Student: The target is a bacterial DUF4365 domain-containing protein, with this sequence: MPKMKWSELSPMQIGRYAEYYAKMEFTSYGYDVYTSEVDDHGVDFVARDVKTDIFYEIQVKSLRKGNYAFIPKKLMDCNDSKRLVCFLKFVDGRLPDVYVIPATAWQNLNEALLYRKYDKPGQSNKPEWGISCANKNLPLLEKYRAEKYLEQ

The starting design is this minibinder: SRSRILELAKLAFIYVLHQMIVNGDWELIELERRSLSSRRRRRRRRSSSSSSPIFSISQRFRNRKTGKTRRVELTVFDDGEFEEYYEDDS

The two are predicted to dock like this:
Amino acid sequence: MPKMKWSELSPMQIGRYAEYYAKMEFTSYGYDVYTSEVDDHGVDFVARDVKTDIFYEIQVKSLRKGNYAFIPKKLMDCNDSKRLVCFLKFVDGRLPDVYVIPATAWQNLNEALLYRKYDKPGQSNKPEWGISCANKNLPLLEKYRAEKYLEQ
Amino acid sequence: SRSRILELAKLAFIYVLHQMIVNGDWELIELERRSLSSRRRRRRRRSSSSSSPIFSISQRFRNRKTGKTRRVELTVFDDGEFEEYYEDDS
């Protein structure tokens, strides 16, 4: 039985694990999954909804420590209805919490779905789309849990 | 239940993934789900197993050091058991 000691893995191992687990999540809900051979800025894989024949570009983000993950603004267009973020939160001892969040969800910002512009002088920070998964924000992400979002 | 079957499949997948990534130098290059759904009529239960396969997940890995490929097939059964099968491609 796997121990699910995510905290003991290297950052590279967690990143690989997150990507492979995300592919399995989509596969387990009946999507066809395609590995991208083309470097398409921020796209980790493609998933086809077999019921609608729509192809989605999937970007995987994971978080093991802390409560904030982000995607550089230039890597995701919040108007792209065919881009999904698969966000995985790893907590030792259990299966990852998986959320599937359409890029268009960032059209309606809230405490969990953020936009950070970073226009102060002297900073090299780039604008970014944020996910804040602090406990108080989890109700705002509940509808994006993979078992709810992908079940359809 | 489908939710329980999916949870069991994920546990089996984590087991395989741990062996390939943590205990080895493998990367996942292909993933395919196959539906093995079949009628669970009385004749299906005459096999040596009292359970029926529900689906399988075929995973293909490439070794980062050797370039060899290996296929791992996980078959999930309706009683929560799973079987793994390994096949070296090269």

Tutor: The structures and binding outcomes here are all computed predictions, not measurements.

Student: The first substitution is Leu17Arg. The binder's Leu17 sits in helix 1, against the target's Tyr17 and Tyr20. What happens?

Tutor: Predicted binding is reduced, and the variant has no reliable pose. A long, charged side chain probably suits the space between these aromatic rings less well than a compact, nonpolar one. The starting design remains the incumbent, the best so far.

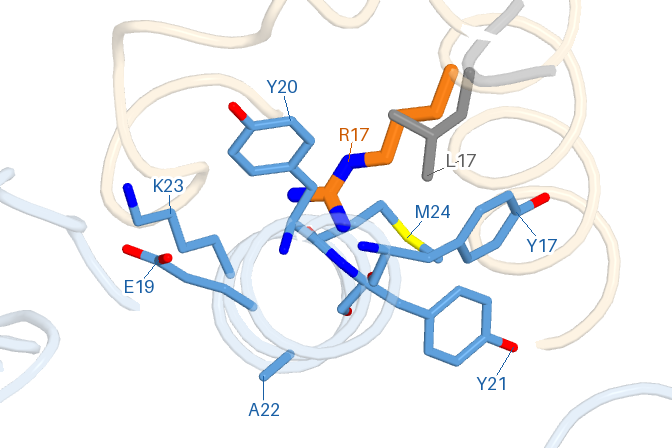
Leu17Arg overlaid on the incumbent's pose near target Tyr17, Tyr20 and Tyr21, with the old side chain gray, the new one orange and target residues blue. These views use one predicted model apiece and draw its polar contacts as dashes; some don't hold up in repeat predictions, and the text doesn't count them.

Student: What about Arg64Gln? This binder loop arginine lies close to another positive charge, the target's Arg16.

Tutor: Predicted binding is essentially unchanged, so the incumbent stays. Gln64 only grazes the target's Arg16. Since removing the like charge makes no clear difference, the repulsion seems to cost little.

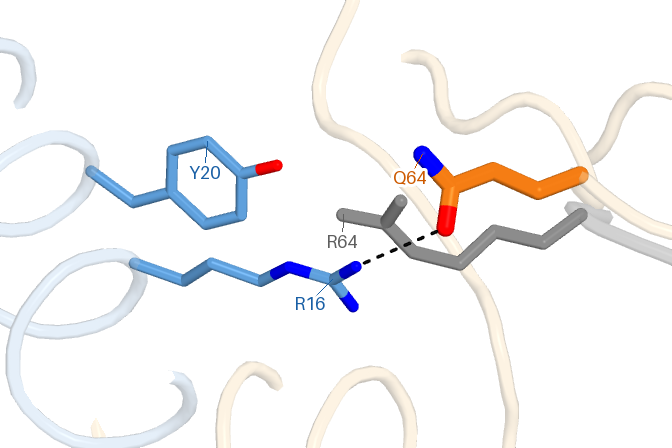
Arg64Gln beside target Arg16 and Tyr20.

Student: Ile21Leu alters a helix 1 residue that rests on the target's Arg16 and Tyr20. How does it fare?

Tutor: It reduces predicted binding and leaves the binder's placement uncertain. The two side chains are equally large and similarly hydrophobic, so the fit may depend on isoleucine branching closer to the backbone.

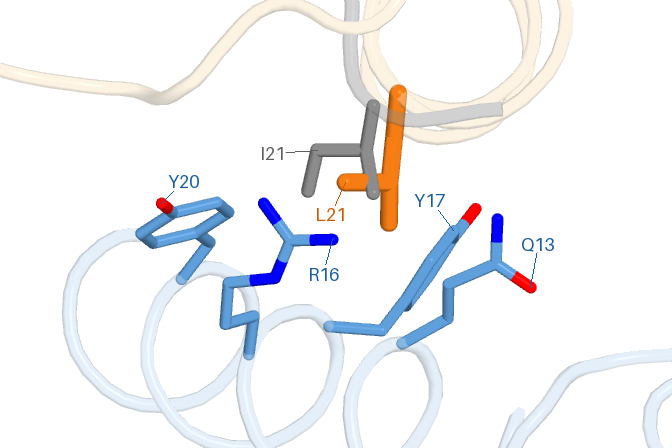
Ile21Leu with target Gln13, Arg16, Tyr17 and Tyr20.

Student: And Leu17His, at the leucine that meets the target's Tyr17 and Tyr20?

Tutor: Predicted binding is greatly reduced, with no dependable pose. Histidine can stack on tyrosine, but it is flat and fairly polar. As with arginine, the likely problem is the loss of leucine's close, nonpolar fit.

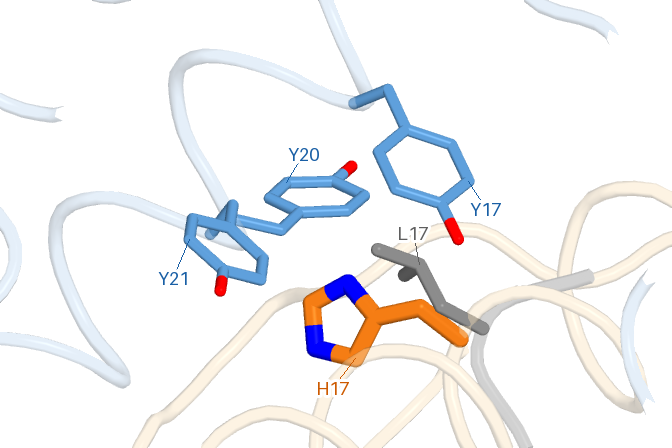
Leu17His overlaid on the incumbent's pose, with target Tyr17, Tyr20 and Tyr21.

Student: What does Leu17Pro do against those same two tyrosines?

Tutor: Here too predicted binding is greatly reduced and no convincing pose emerges. Proline has less reach than leucine, and it lacks the backbone NH that a helix uses for hydrogen bonding, so it may distort helix 1 as well.

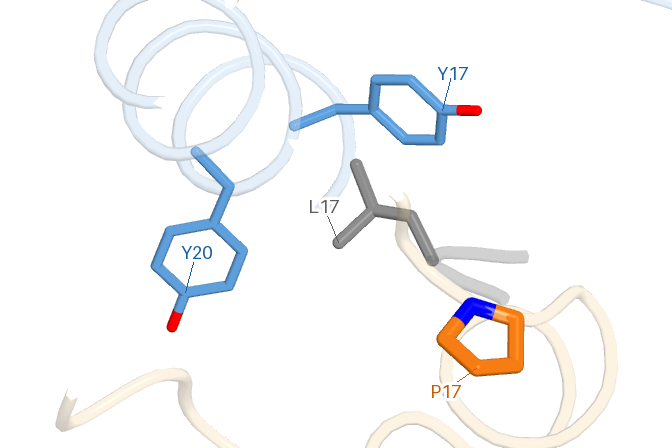
Leu17Pro overlaid on the incumbent's pose, with target Tyr17 and Tyr20.

Student: Ile57Asp is in the binder's strand 2, where the isoleucine just brushes the target's Met24. What follows?

Tutor: A large reduction in predicted binding, and no trustworthy placement. So light a contact hardly explains that. Aspartate may put an unpaired charge in nonpolar surroundings, or unsettle the binder's sheet, since it forms strands much less readily than isoleucine.

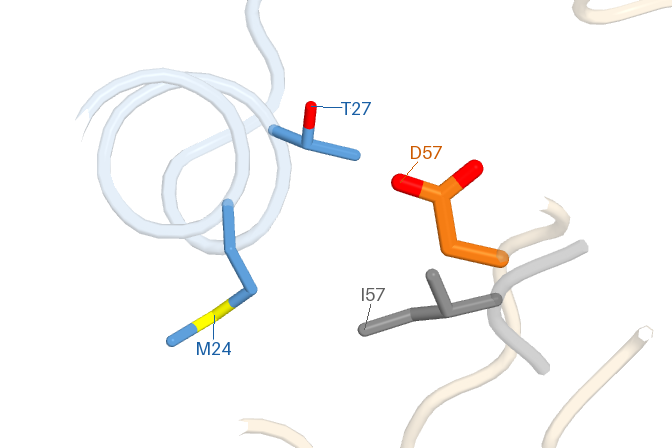
Ile57Asp overlaid on the incumbent's pose, with target Met24 and Thr27.

Student: In helix 1, Phe13 lies against the target's Tyr20, Tyr21 and Met24. What is the result of Phe13Leu?

Tutor: Predicted binding is reduced, and the pose is unresolved. Leucine is still hydrophobic, but it probably cannot replace the broad face that a ring presents to the tyrosines and methionine.

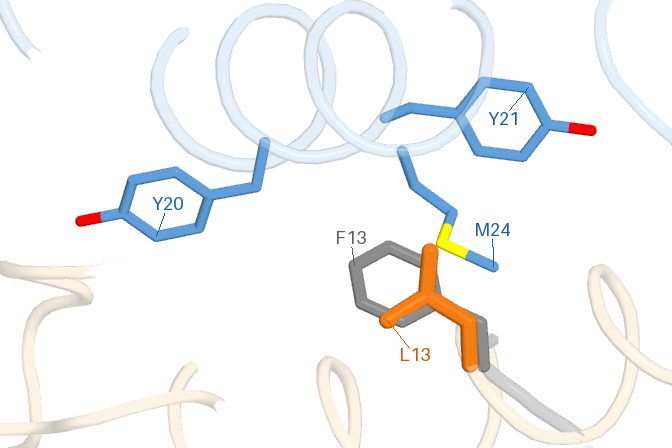
Phe13Leu among target Tyr20, Tyr21 and Met24.

Student: How about Glu27Gln? The glutamate, in the binder's strand 1, makes only glancing contact with the target's Tyr20.

Tutor: This variant reduces predicted binding and has no reliable pose. The contacts don't explain why. Glutamine keeps nearly the same shape, so the negative charge may matter, perhaps because the target's Arg16 is nearby.

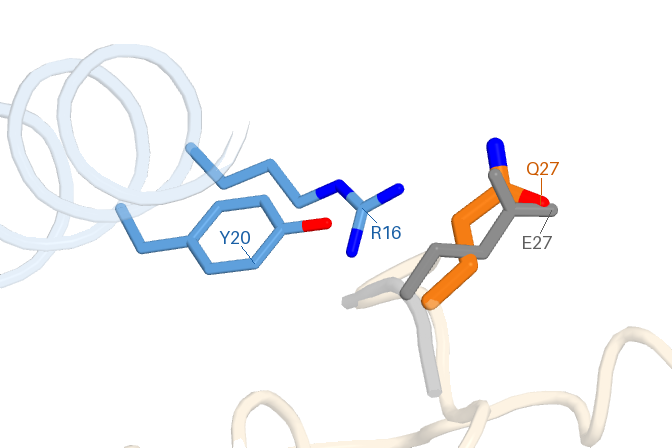
Glu27Gln near target Arg16 and Tyr20.

Student: And Phe13Val, where the ring meets the target's Tyr20, Tyr21 and Met24?

Tutor: Predicted binding is reduced, again without a settled placement. Valine is smaller than leucine and less comfortable in a helix. Both results suggest that this site needs phenylalanine's size or aromatic surface. The starting design is still the incumbent.

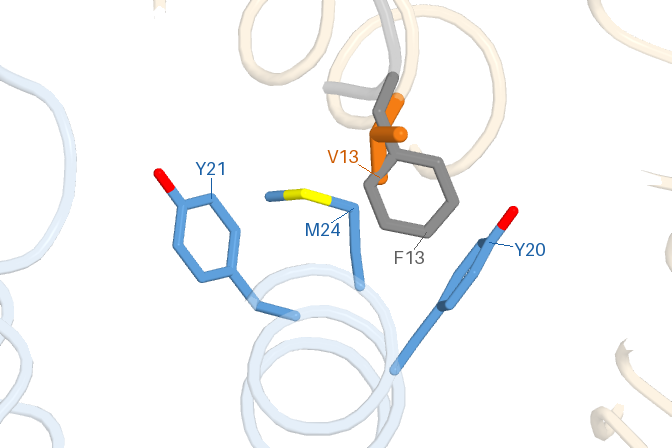
Phe13Val among target Tyr20, Tyr21 and Met24.

Student: Tyr15Glu changes a helix 1 tyrosine that just brushes the target's Pro2. What does that do?

Tutor: Predicted binding is improved, and this variant becomes the incumbent. Glu15 has no lasting contact with the target. Elsewhere, binder Leu6, Ile14 and Val22 lose their contacts with target Ser28, Pro2 and Leu9, respectively, so the contacts don't account for the gain. Glutamate may simply be better suited to a helical position with little to pack against.

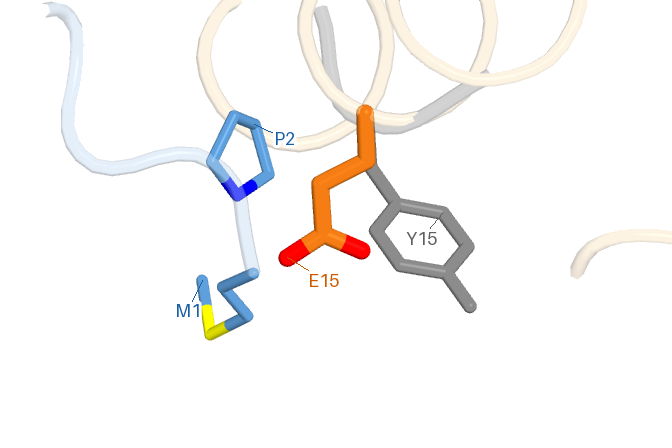
Tyr15Glu near target Met1 and Pro2.

Student: With Glu15 in place, what about Leu31Ile? That strand 1 leucine sits against the target's Lys23 and Thr27.

Tutor: It improves predicted binding and is carried forward. Ile31 keeps both contacts and also reaches the target's Met24 and Val33, although binder Lys10 loses touch with target Tyr21. Isoleucine's branching favors strands and appears to fit this nonpolar patch more fully.

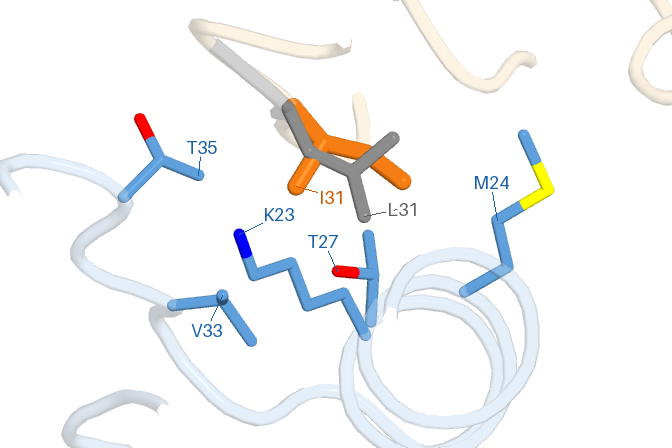
Leu31Ile with target Lys23, Met24, Thr27, Val33 and Thr35.

Student: Then comes Ile14Leu, in helix 1. Ile14 touches the target's Pro2, Trp6, Tyr17, Tyr21 and Leu95, and its backbone hydrogen-bonds to that Tyr17. How does the variant compare?

Tutor: Predicted binding is reduced, so Ile14 stays. Leu14 keeps the target's Pro2, Trp6 and both tyrosines and adds Met4, but loses Leu95 and the hydrogen bond. Binder Lys10 also parts from target Leu95. The different branching may change how the helix sits in this aromatic pocket.

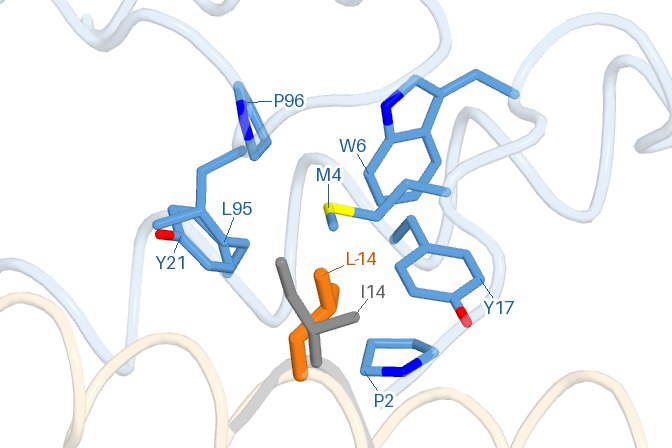
Ile14Leu with target Pro2, Met4, Trp6, Tyr17, Tyr21 and Leu95.

Student: In the incumbent, Lys10 of helix 1 lies against the target's Glu25 and Leu95, with a salt bridge to Glu25 and a hydrogen bond to Tyr29. What happens with Lys10Asp?

Tutor: Predicted binding is greatly reduced, and no dependable pose remains. Aspartate would face the target's Glu25 with a like charge, and it lacks the long hydrocarbon stem that lysine lays against the surface. Either change could contribute.

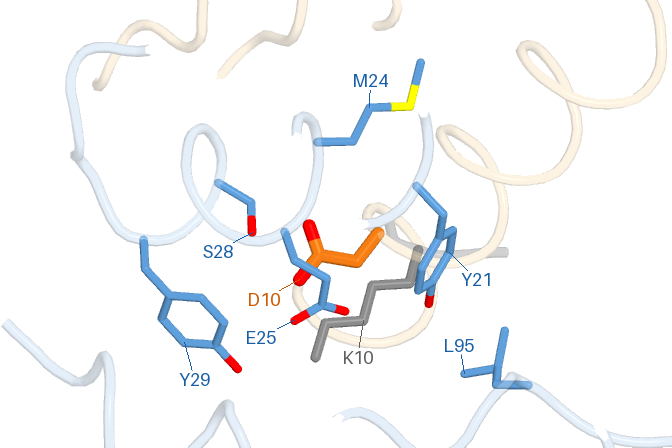
Lys10Asp overlaid on the incumbent's pose, with target Tyr21, Glu25, Tyr29 and Leu95.

Student: Its neighbor Leu11 touches the target's Met1, Met4 and Leu95. What does Leu11Lys give?

Tutor: Improved predicted binding, making it the incumbent, with Glu15 and Ile31 retained. Lys11 keeps only the Leu95 contact. However, binder Lys10 regains target Tyr21 and forms a salt bridge with target Glu147, while binder Phe55 meets target Ser28. The gain may come from this small resettling of the interface, with the target's two methionines apparently dispensable.

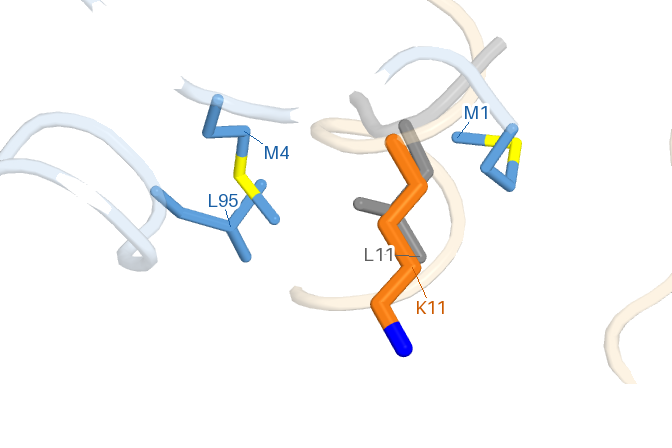
Leu11Lys near target Met1, Met4 and Leu95.

Student: What does Ile14Leu do in this background? Ile14 now touches the target's Trp6, Tyr17, Tyr21 and Leu95, and has its backbone hydrogen bond to Tyr17.

Tutor: Predicted binding is greatly reduced. Leu14 keeps all those contacts, so the ones it lost earlier cannot be the whole explanation. The changes lie around it: binder Lys10 trades target Tyr21 and the Glu147 salt bridge for Met24, and binder Leu17 loses that methionine. Binder Lys11 gains target Met4, and binder His18 hydrogen-bonds to target Tyr17. In both backgrounds, isoleucine's shape seems to seat the helix better.

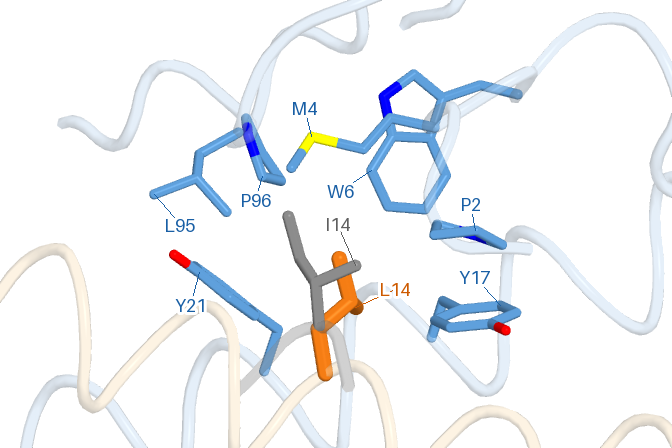
Ile14Leu in the Lys11 background, with target Trp6, Tyr17, Tyr21 and Leu95.

Student: Met20Leu replaces a helix 1 methionine that only grazes the target's Arg16. What is the outcome?

Tutor: The reduction in predicted binding is large. Leu20 makes no persistent target contact. Binder Lys10 loses target Leu95 and the Glu147 salt bridge, and binder Phe13 loses target Tyr21. New contacts, from binder Lys10 to target Met24 and a hydrogen bond from binder Gln59 to target Tyr20, evidently don't compensate. The effect looks indirect, perhaps through packing within the binder.

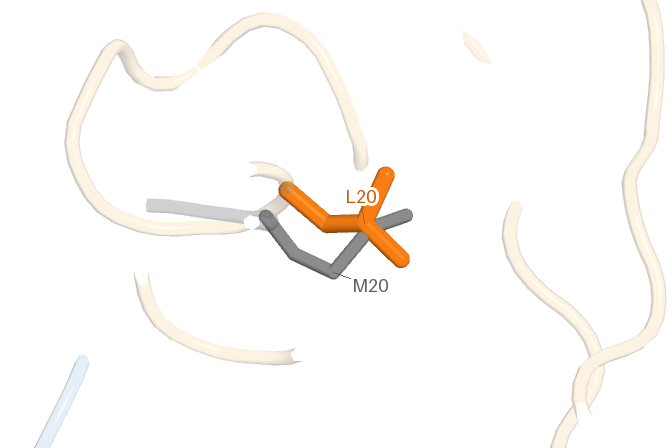
Met20Leu, with no target residue close enough to be drawn.

Student: And Phe55His, in strand 2, where the phenylalanine rests on the target's Ser28?

Tutor: Predicted binding is greatly reduced. His55 still touches that serine, but binder Arg33 loses its hydrogen bond to the serine's backbone, and binder Lys10 loses its salt bridge with target Glu147. A smaller, more polar ring may support this part of the interface less well.

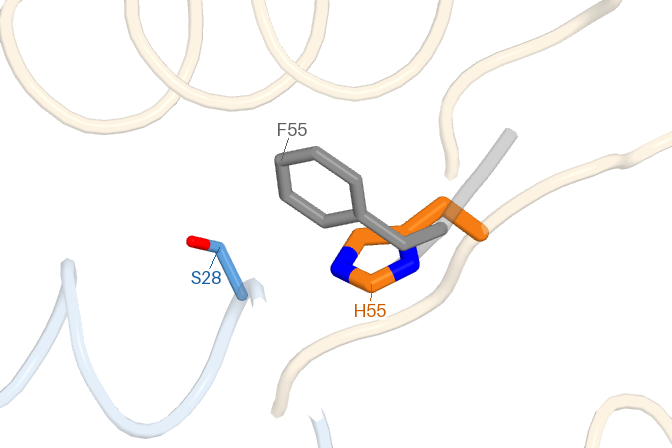
Phe55His beside target Ser28.

Student: His18Asp is in helix 1, at a histidine in light contact with the target's Tyr17. How does it turn out?

Tutor: It greatly reduces predicted binding and leaves no convincing pose. The light contact says little about why. Aspartate is a poor helix former, and its charge may be unwelcome near the target's Trp6 and Tyr17.

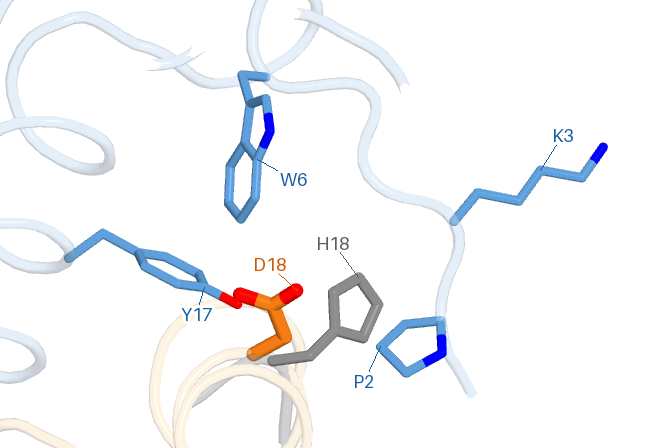
His18Asp overlaid on the incumbent's pose, with target Pro2, Lys3, Trp6 and Tyr17.

Student: Which design is best overall?

Tutor: The incumbent carrying Tyr15Glu, Leu31Ile and Leu11Lys. Its predicted binding is greatly improved over the start, and its interface is modelled with confidence. Its sequence is: SRSRILELAKKAFIEVLHQMIVNGDWELIEIERRSLSSRRRRRRRRSSSSSSPIFSISQRFRNRKTGKTRRVELTVFDDGEFEEYYEDDS

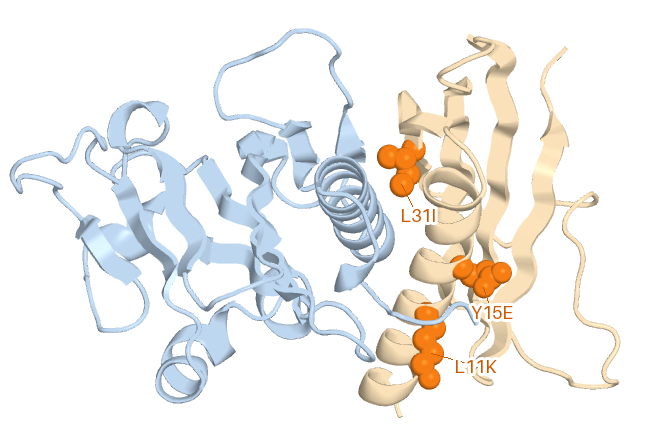
The whole final complex, with the target pale blue, the binder pale orange and the side chains that differ from the start as orange spheres.

Student: What does this target want from a binder?

Tutor: The predictions favor a helix that lays closely fitting nonpolar side chains along the target's Tyr17, Tyr20, Tyr21 and Met24. On the binder, that means an aromatic Phe13, a leucine at 17, and isoleucines at 14 and 21, the former reaching target Trp6 and Leu95, the latter target Arg16. Position 10 favors a long, positive lysine, which pairs with target Glu25 or Glu147, depending on the design.

From the binder's sheet, they favor Ile31 against target Met24, Thr27 and Val33, Ile57 beside that threonine, and Phe55 on target Ser28. At the margin, charged Lys11 and Glu15 do better than the hydrophobic residues they replace, and position 64 accepts arginine or glutamine.

They disfavor shrinking Phe13, putting arginine, histidine or proline at 17, placing aspartate at 10, 18 or 57, and histidine at 55. Conservative substitutions deserve caution too: leucine at 14, 20 or 21 and glutamine at 27 all reduce predicted binding, even where the original residue hardly meets the target.